# Substitutions in a minibinder against a bacterial Hsp90 ATPase activator homologue

The target was a bacterial Activator of Hsp90 ATPase homologue 1/2-like C-terminal domain-containing protein.

Target sequence: MRERMKASIVVERTYKAPIEELWALWTTKEGFASWWGPQGFRADVHMLDGRPGGALHYDMVADTPEMVAAMREMGESPSHETRGTFTEFKPHERLVLTHIIDFLPGVEPYENEIVVQFFPVADGQVRMVVTLSAMHDPEFTRMQQEGFASQLSKLDQRYGWRG

Starting binder: MRRKLNELFIHLLTLVFSDDHETFERFVRYLLTYLKKVWDDPEEAEEFEKKMEEMLENAEDKDDYIEVLKVLLKAMNEAREYYKKKKKKK

All complexes were modelled, and every binding outcome is a prediction drawn from those models.

## Ile10 to Leu

Changing the binder's Ile10 to Leu seemed not to matter for predicted binding, so the starting design remained the reference. In helix 1, Leu kept Ile's contacts with target Phe41 and Met60 and added Pro38 and Met71, while binder Asn6 lost a hydrogen bond. This hydrophobic patch apparently accepted either isomer.

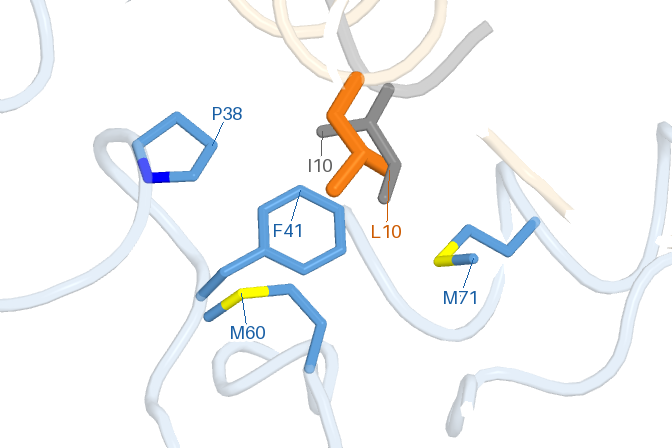
Ile10 to Leu, with the old side chain gray, the new one orange, and target Pro38, Phe41, Met60 and Met71 blue. Dashes in these pictures mark polar contacts in a single prediction; a bond that most other predictions lack is treated as absent in the text.

## Phe27 to Lys, Tyr30 to Lys, Lys70 to Phe

Against the reference, this candidate was predicted to lose heavily. In helix 2, Lys27 formed a salt bridge with target Glu146 but gave up packing on Phe140 and Met143, and Lys30 lost the target's Asp137 and Phe140. Phe70 still touched target Met74. The charges probably compensated poorly for lost aromatic packing.

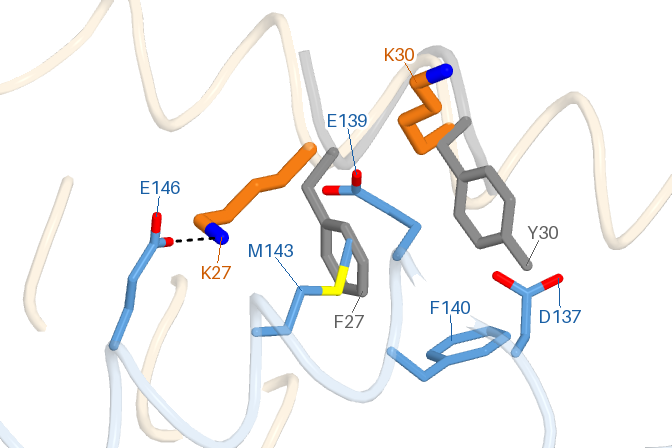
Phe27 to Lys and Tyr30 to Lys, with target Asp137, Glu139, Phe140, Met143 and Glu146.

## Phe9 to Tyr, Phe17 to Tyr, Arg80 to Leu

The computed call on this trio was worse binding. Tyr9 rested on target Met74 and Glu76, where Phe had only grazed Met74, and Tyr17 and Leu80 kept their predecessors' partners. Binder Asn6 lost its hydrogen bond to target His80, but the contacts offered no clear explanation.

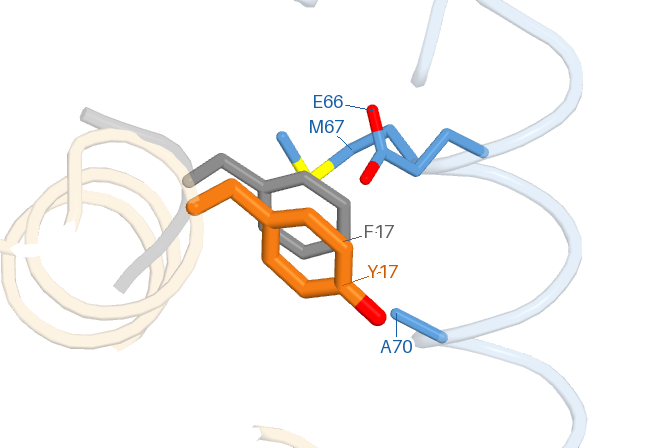
Phe17 to Tyr, with target Glu66, Met67 and Ala70.

## His11 to Tyr

His11 to Tyr appeared to help predicted binding and became the reference. In helix 1, His had packed on target Met143 and Glu146. Tyr traded Met143 for Gly147 and hydrogen-bonded to Glu146, which binder Phe27 now also touched. The longer side chain plausibly suited a site offering both a carboxylate for its hydroxyl and an exposed glycine surface for its ring.

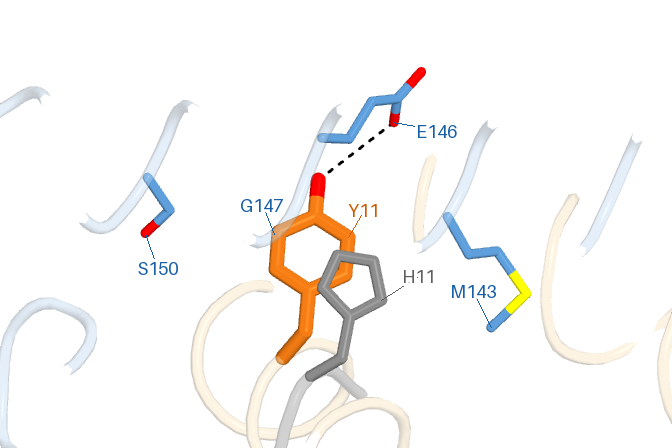
His11 to Tyr, with target Met143, Glu146, Gly147 and Ser150.

## Leu5 to Phe, Tyr11 to Glu, Phe17 to Ala

This candidate was expected to fall far behind the new reference. Glu11 replaced Tyr's hydrogen bond and packing with a negative charge beside target Glu146. Ala17 only brushed target Met67, where Phe had covered Glu66, Met67 and Ala70. Position 5 had no stable partner either way, so repulsion and lost packing were the likely causes.

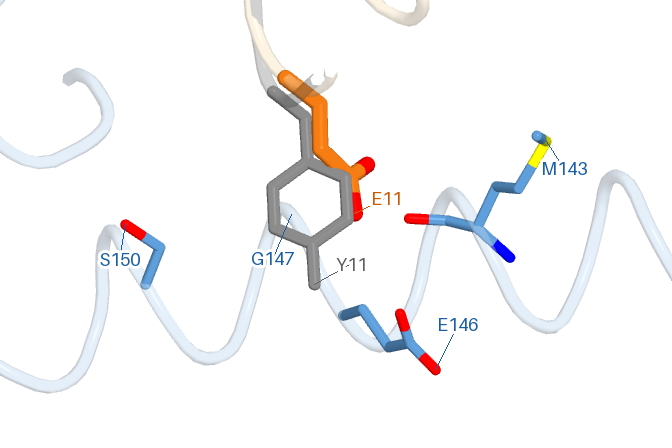
Tyr11 to Glu, with target Met143, Glu146, Gly147 and Ser150.

## Arg3 to Asn, Glu7 to Pro, Tyr83 to His

Here the prediction was no difference, and the reference stood. Positions 3 and 7 had hardly engaged the target, whereas Asn3 made a backbone hydrogen bond with target Glu81 and Pro7 lay against Phe103. His83 kept Tyr's packing on target Pro105 and Gly106. The extra contacts near the binder's N-terminus brought no evident gain.

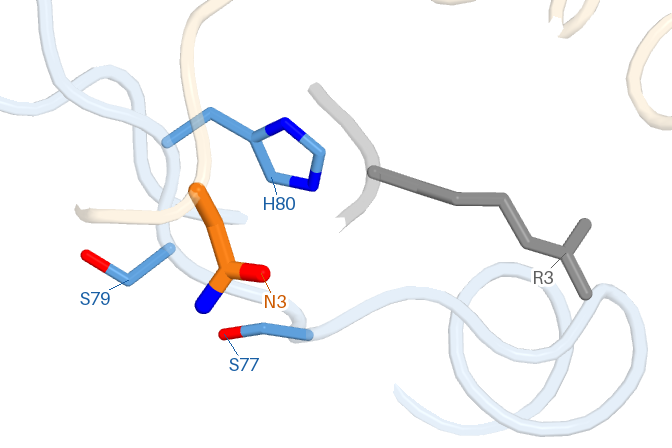
Arg3 to Asn, with the old binder laid onto the new pose, beside target Ser77, Ser79 and His80.

## Arg26 to Glu

Arg26 to Glu seemed to leave predicted binding unchanged and was not kept. In helix 2, Arg had paired with target Glu139 and Glu146 while lying near Arg142. Glu paired with Arg142 instead. This patch of mixed charges apparently offered a partner for either sign.

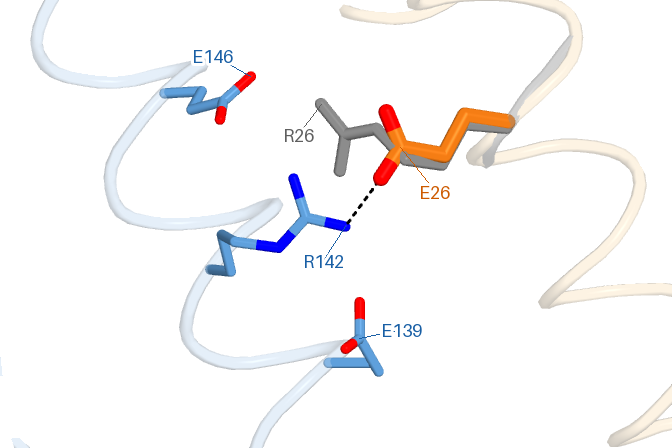
Arg26 to Glu, with target Glu139, Arg142 and Glu146.

## Phe9 to Tyr, Leu69 to Phe, Leu73 to Arg

Against the reference, these substitutions were predicted to lose by a wide margin. Tyr9 reached target Phe103, Phe69 stayed on Met74, and Arg73 turned Leu's packing on Glu76 into a salt bridge. However, binder Tyr11 lost its hydrogen bond, and binder Leu13 left target Ala70 and Met71. The bulkier residues may have unsettled helix 1.

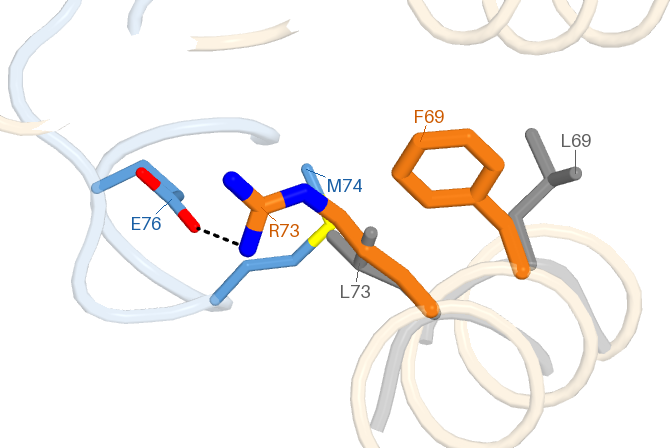
Leu69 to Phe and Leu73 to Arg, with target Met74 and Glu76.

## Thr14 to Tyr, Lys70 to Ile, Asn77 to Lys

The modelled verdict on this candidate was worse binding. Tyr14 kept target Pro38, gained Gln39 and hydrogen-bonded to Ser150, but abandoned Phe41. Ile70 added target Glu73, and Lys77 formed a salt bridge with Glu76. Binder Tyr34 also stopped packing on target Pro105, so the new polar contacts may not have repaid the lost hydrophobic ones.

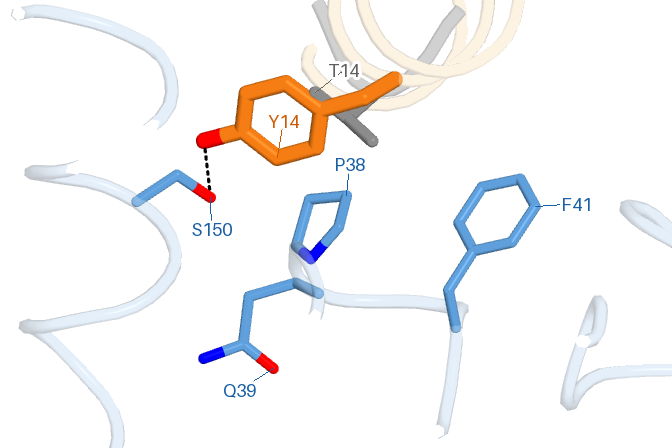
Thr14 to Tyr, with target Pro38, Gln39, Phe41 and Ser150.

## Glu7 to Tyr, Ile10 to Tyr, Leu73 to Tyr

Together, these tyrosines appeared to hurt predicted binding. Each gained a hydrogen bond to the target: Tyr7 to Gln151, Tyr10 to His80 and Tyr73 to Glu76. Packing also broadened, although position 10 left target Pro38. The contacts did not account for the loss.

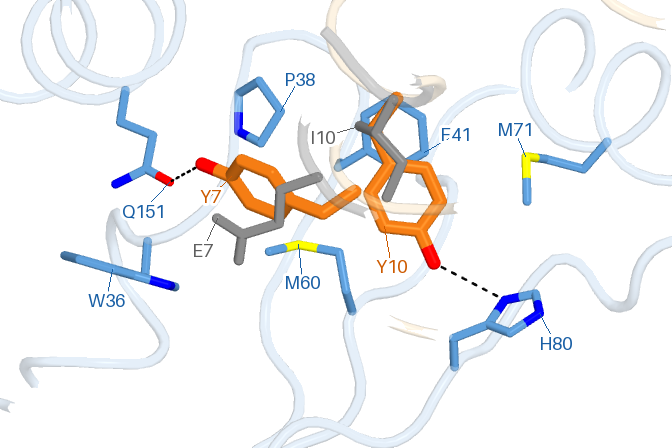
Glu7 to Tyr and Ile10 to Tyr, with target Pro38, Phe41, Met60, Met71, His80 and Gln151.

## Lys87 to Phe

Lys87 to Phe was expected to tie with the reference, which stayed. Near the end of helix 4, a salt bridge with target Glu108 gave way to packing on Gly106 and Glu108. The two kinds of contact seemed interchangeable here.

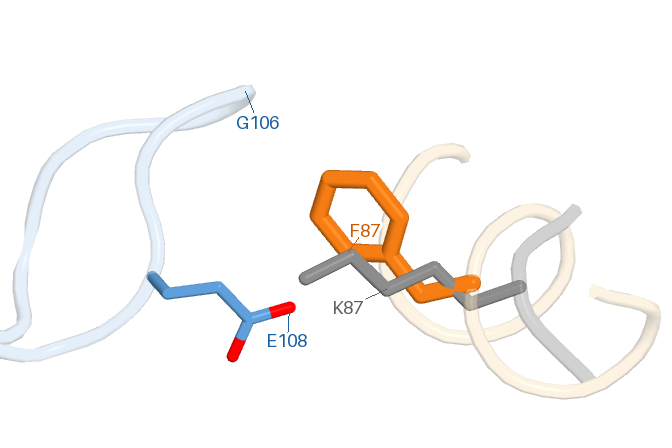
Lys87 to Phe, with target Gly106 and Glu108.

## Tyr30 to Ile

For Tyr30 to Ile, the computed call was no difference, and Tyr was retained. Ile lost the hydrogen bond to target Asp137 and swapped Phe140 for Met143 while staying on Glu139. That bond was apparently dispensable when hydrophobic packing remained.

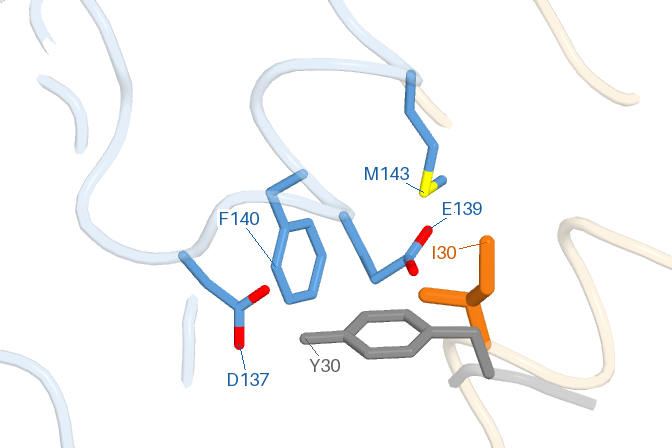
Tyr30 to Ile, with target Asp137, Glu139, Phe140 and Met143.

## Arg3 to Glu, Lys4 to Arg, Phe17 to Tyr

This combination seemed to weaken predicted binding. Position 3 remained marginal, Arg4 picked up target Phe103, and Tyr17 kept Phe's partners. Elsewhere, binder Thr14 left target Phe41, and binder Asp63 approached the like-charged target Glu73. That approach had also accompanied Tyr17 earlier, though this substitution was never tested alone.

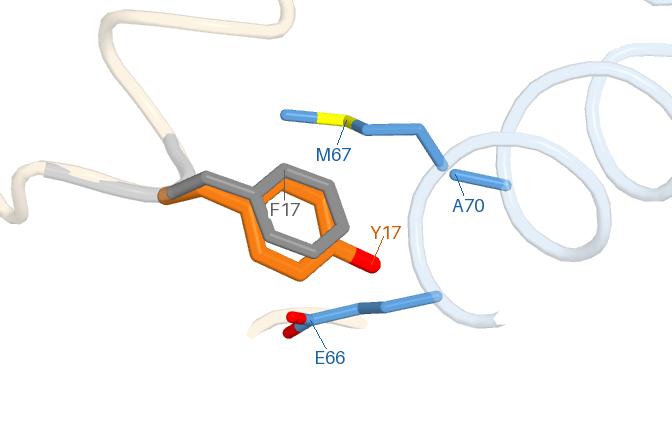
Phe17 to Tyr, with target Glu66, Met67 and Ala70.

## Lys70 to Glu

Against the reference, Lys70 to Glu was predicted to lose. Both side chains packed on target Met74, but binder Leu13 lost target Met71, and binder Asp63 replaced Glu67 as the acid near target Glu73. Lys may have offset the negative charge in this region, which would also fit the losses with Phe70 and Ile70.

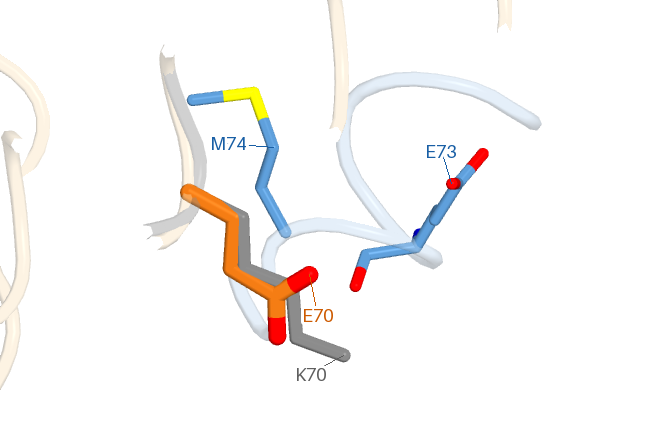
Lys70 to Glu, with target Glu73 and Met74.

## Leu13 to Ile, Thr14 to Ile, Arg80 to Thr

The prediction for this candidate was worse binding. Ile13 kept target Met67 and Met74 but lost Ala70 and Met71, perhaps because it branches closer to the backbone than Leu. Ile14 preserved Thr's contacts. The short Thr80 gave up target Phe103 and scarcely reached Pro105, so packing thinned at two sites.

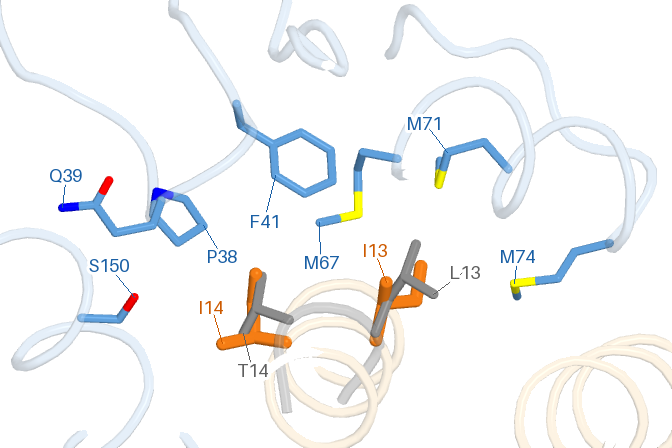
Leu13 to Ile and Thr14 to Ile, with target Pro38, Phe41, Met67, Met71 and Met74.

## Glu7 to Ser, Tyr34 to Glu, Tyr83 to Glu

These substitutions appeared to harm predicted binding. In helix 2, Tyr34 had packed on target Pro105 and Phe140 and hydrogen-bonded to the Pro105 backbone, whereas Glu held no lasting contact. Ser7 remained peripheral, and Glu83 gained a hydrogen bond to the target's Gly106 backbone. Losing Tyr34 was the likeliest cause.

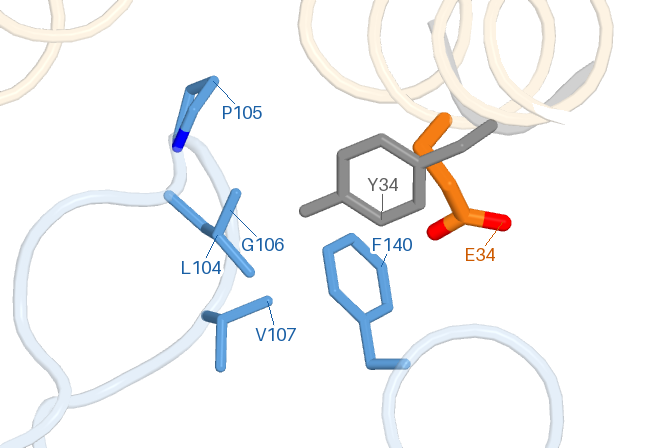
Tyr34 to Glu, with target Leu104, Pro105, Gly106, Val107 and Phe140.

## Met76 to Trp, Arg80 to Met, Tyr83 to His

This candidate was predicted to win and became the reference, carrying Tyr11 forward. In helix 4, Met76 had touched only target Pro105. Trp added Leu104 and Phe140 and hydrogen-bonded to the Phe103 backbone. Met80 extended Arg's contact with target Phe103 to Leu104 and Pro105, while His83 kept Tyr's partners. Fuller coverage of this hydrophobic loop probably helped, but no substitution could be credited alone.

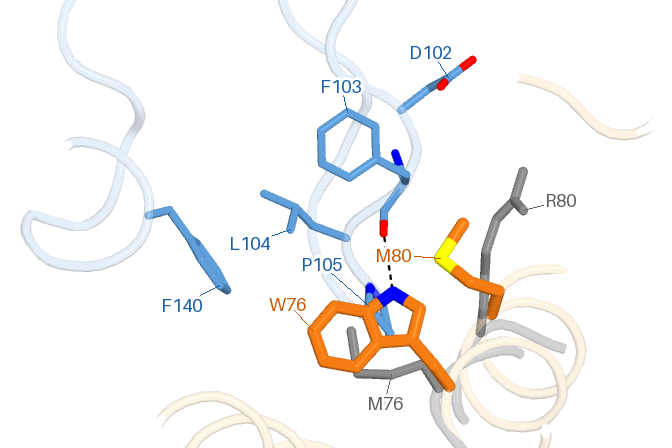
Met76 to Trp and Arg80 to Met, with target Asp102, Phe103, Leu104, Pro105 and Phe140.

## Glu7 to Phe, Tyr30 to Met, Ala79 to Leu

The computed call was no difference, leaving the reference in place. Phe7 loosened Glu's contact with target Phe103, and Leu79 stayed on Pro105. Met30 kept target Glu139 and Phe140 without bonding to Asp137, again suggesting that this hydrogen bond was optional.

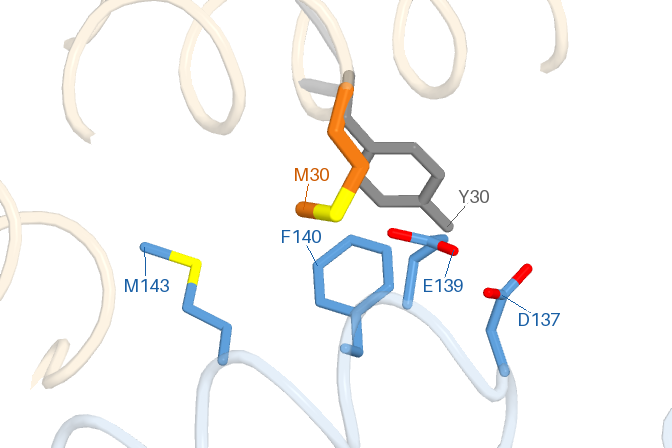
Tyr30 to Met, with target Asp137, Glu139, Phe140 and Met143.

## The final design

The best design carried His11 to Tyr, Met76 to Trp, Arg80 to Met and Tyr83 to His. It had a confidently modelled interface and was predicted to bind better than the starting binder.

Final binder: MRRKLNELFIYLLTLVFSDDHETFERFVRYLLTYLKKVWDDPEEAEEFEKKMEEMLENAEDKDDYIEVLKVLLKAWNEAMEYHKKKKKKK

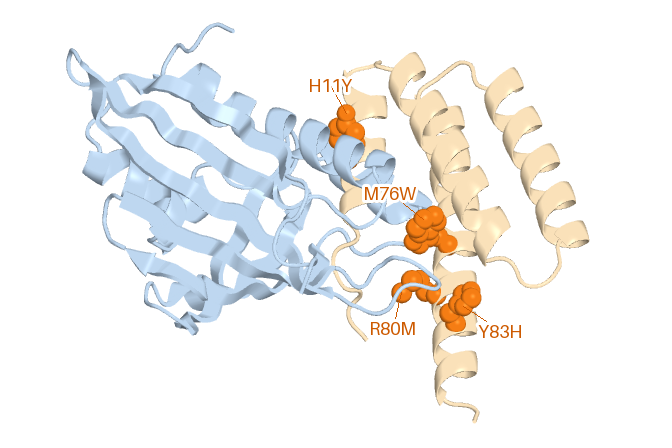
The final complex, with the target pale blue, the binder pale orange and the substituted side chains as orange spheres.

## What the target wants from a binder

The predictions favored hydrophobic coverage, with hydrogen bonds supplied by well-packed rings. On binder helix 1, that meant Ile or Leu at 10 and Thr14 against target Pro38 and Phe41, with Leu13 and Phe17 against the target helix bearing Met67 and Ala70. Tyr11, bonded to target Glu146, was the only substitution to show a predicted gain alone.

On binder helix 2, they favored aromatic Phe27 near target Met143 and Tyr34 on Pro105, while position 30 accepted Tyr, Ile or Met. On helix 4, Trp76 and Met80 together covered the target's Phe103 to Pro105 loop, and Lys70 was worth keeping. Binder positions 26 and 87 tolerated very different chemistry.

The predictions argued against Glu at binder position 70. From combined substitutions, they more tentatively discouraged Glu at 11 or 34, Lys at 27 and 30, Ala or Tyr at 17, and bulkier residues at 69 and 73. Extra salt bridges and hydrogen bonds did not reliably improve predicted binding, especially when existing packing was lost.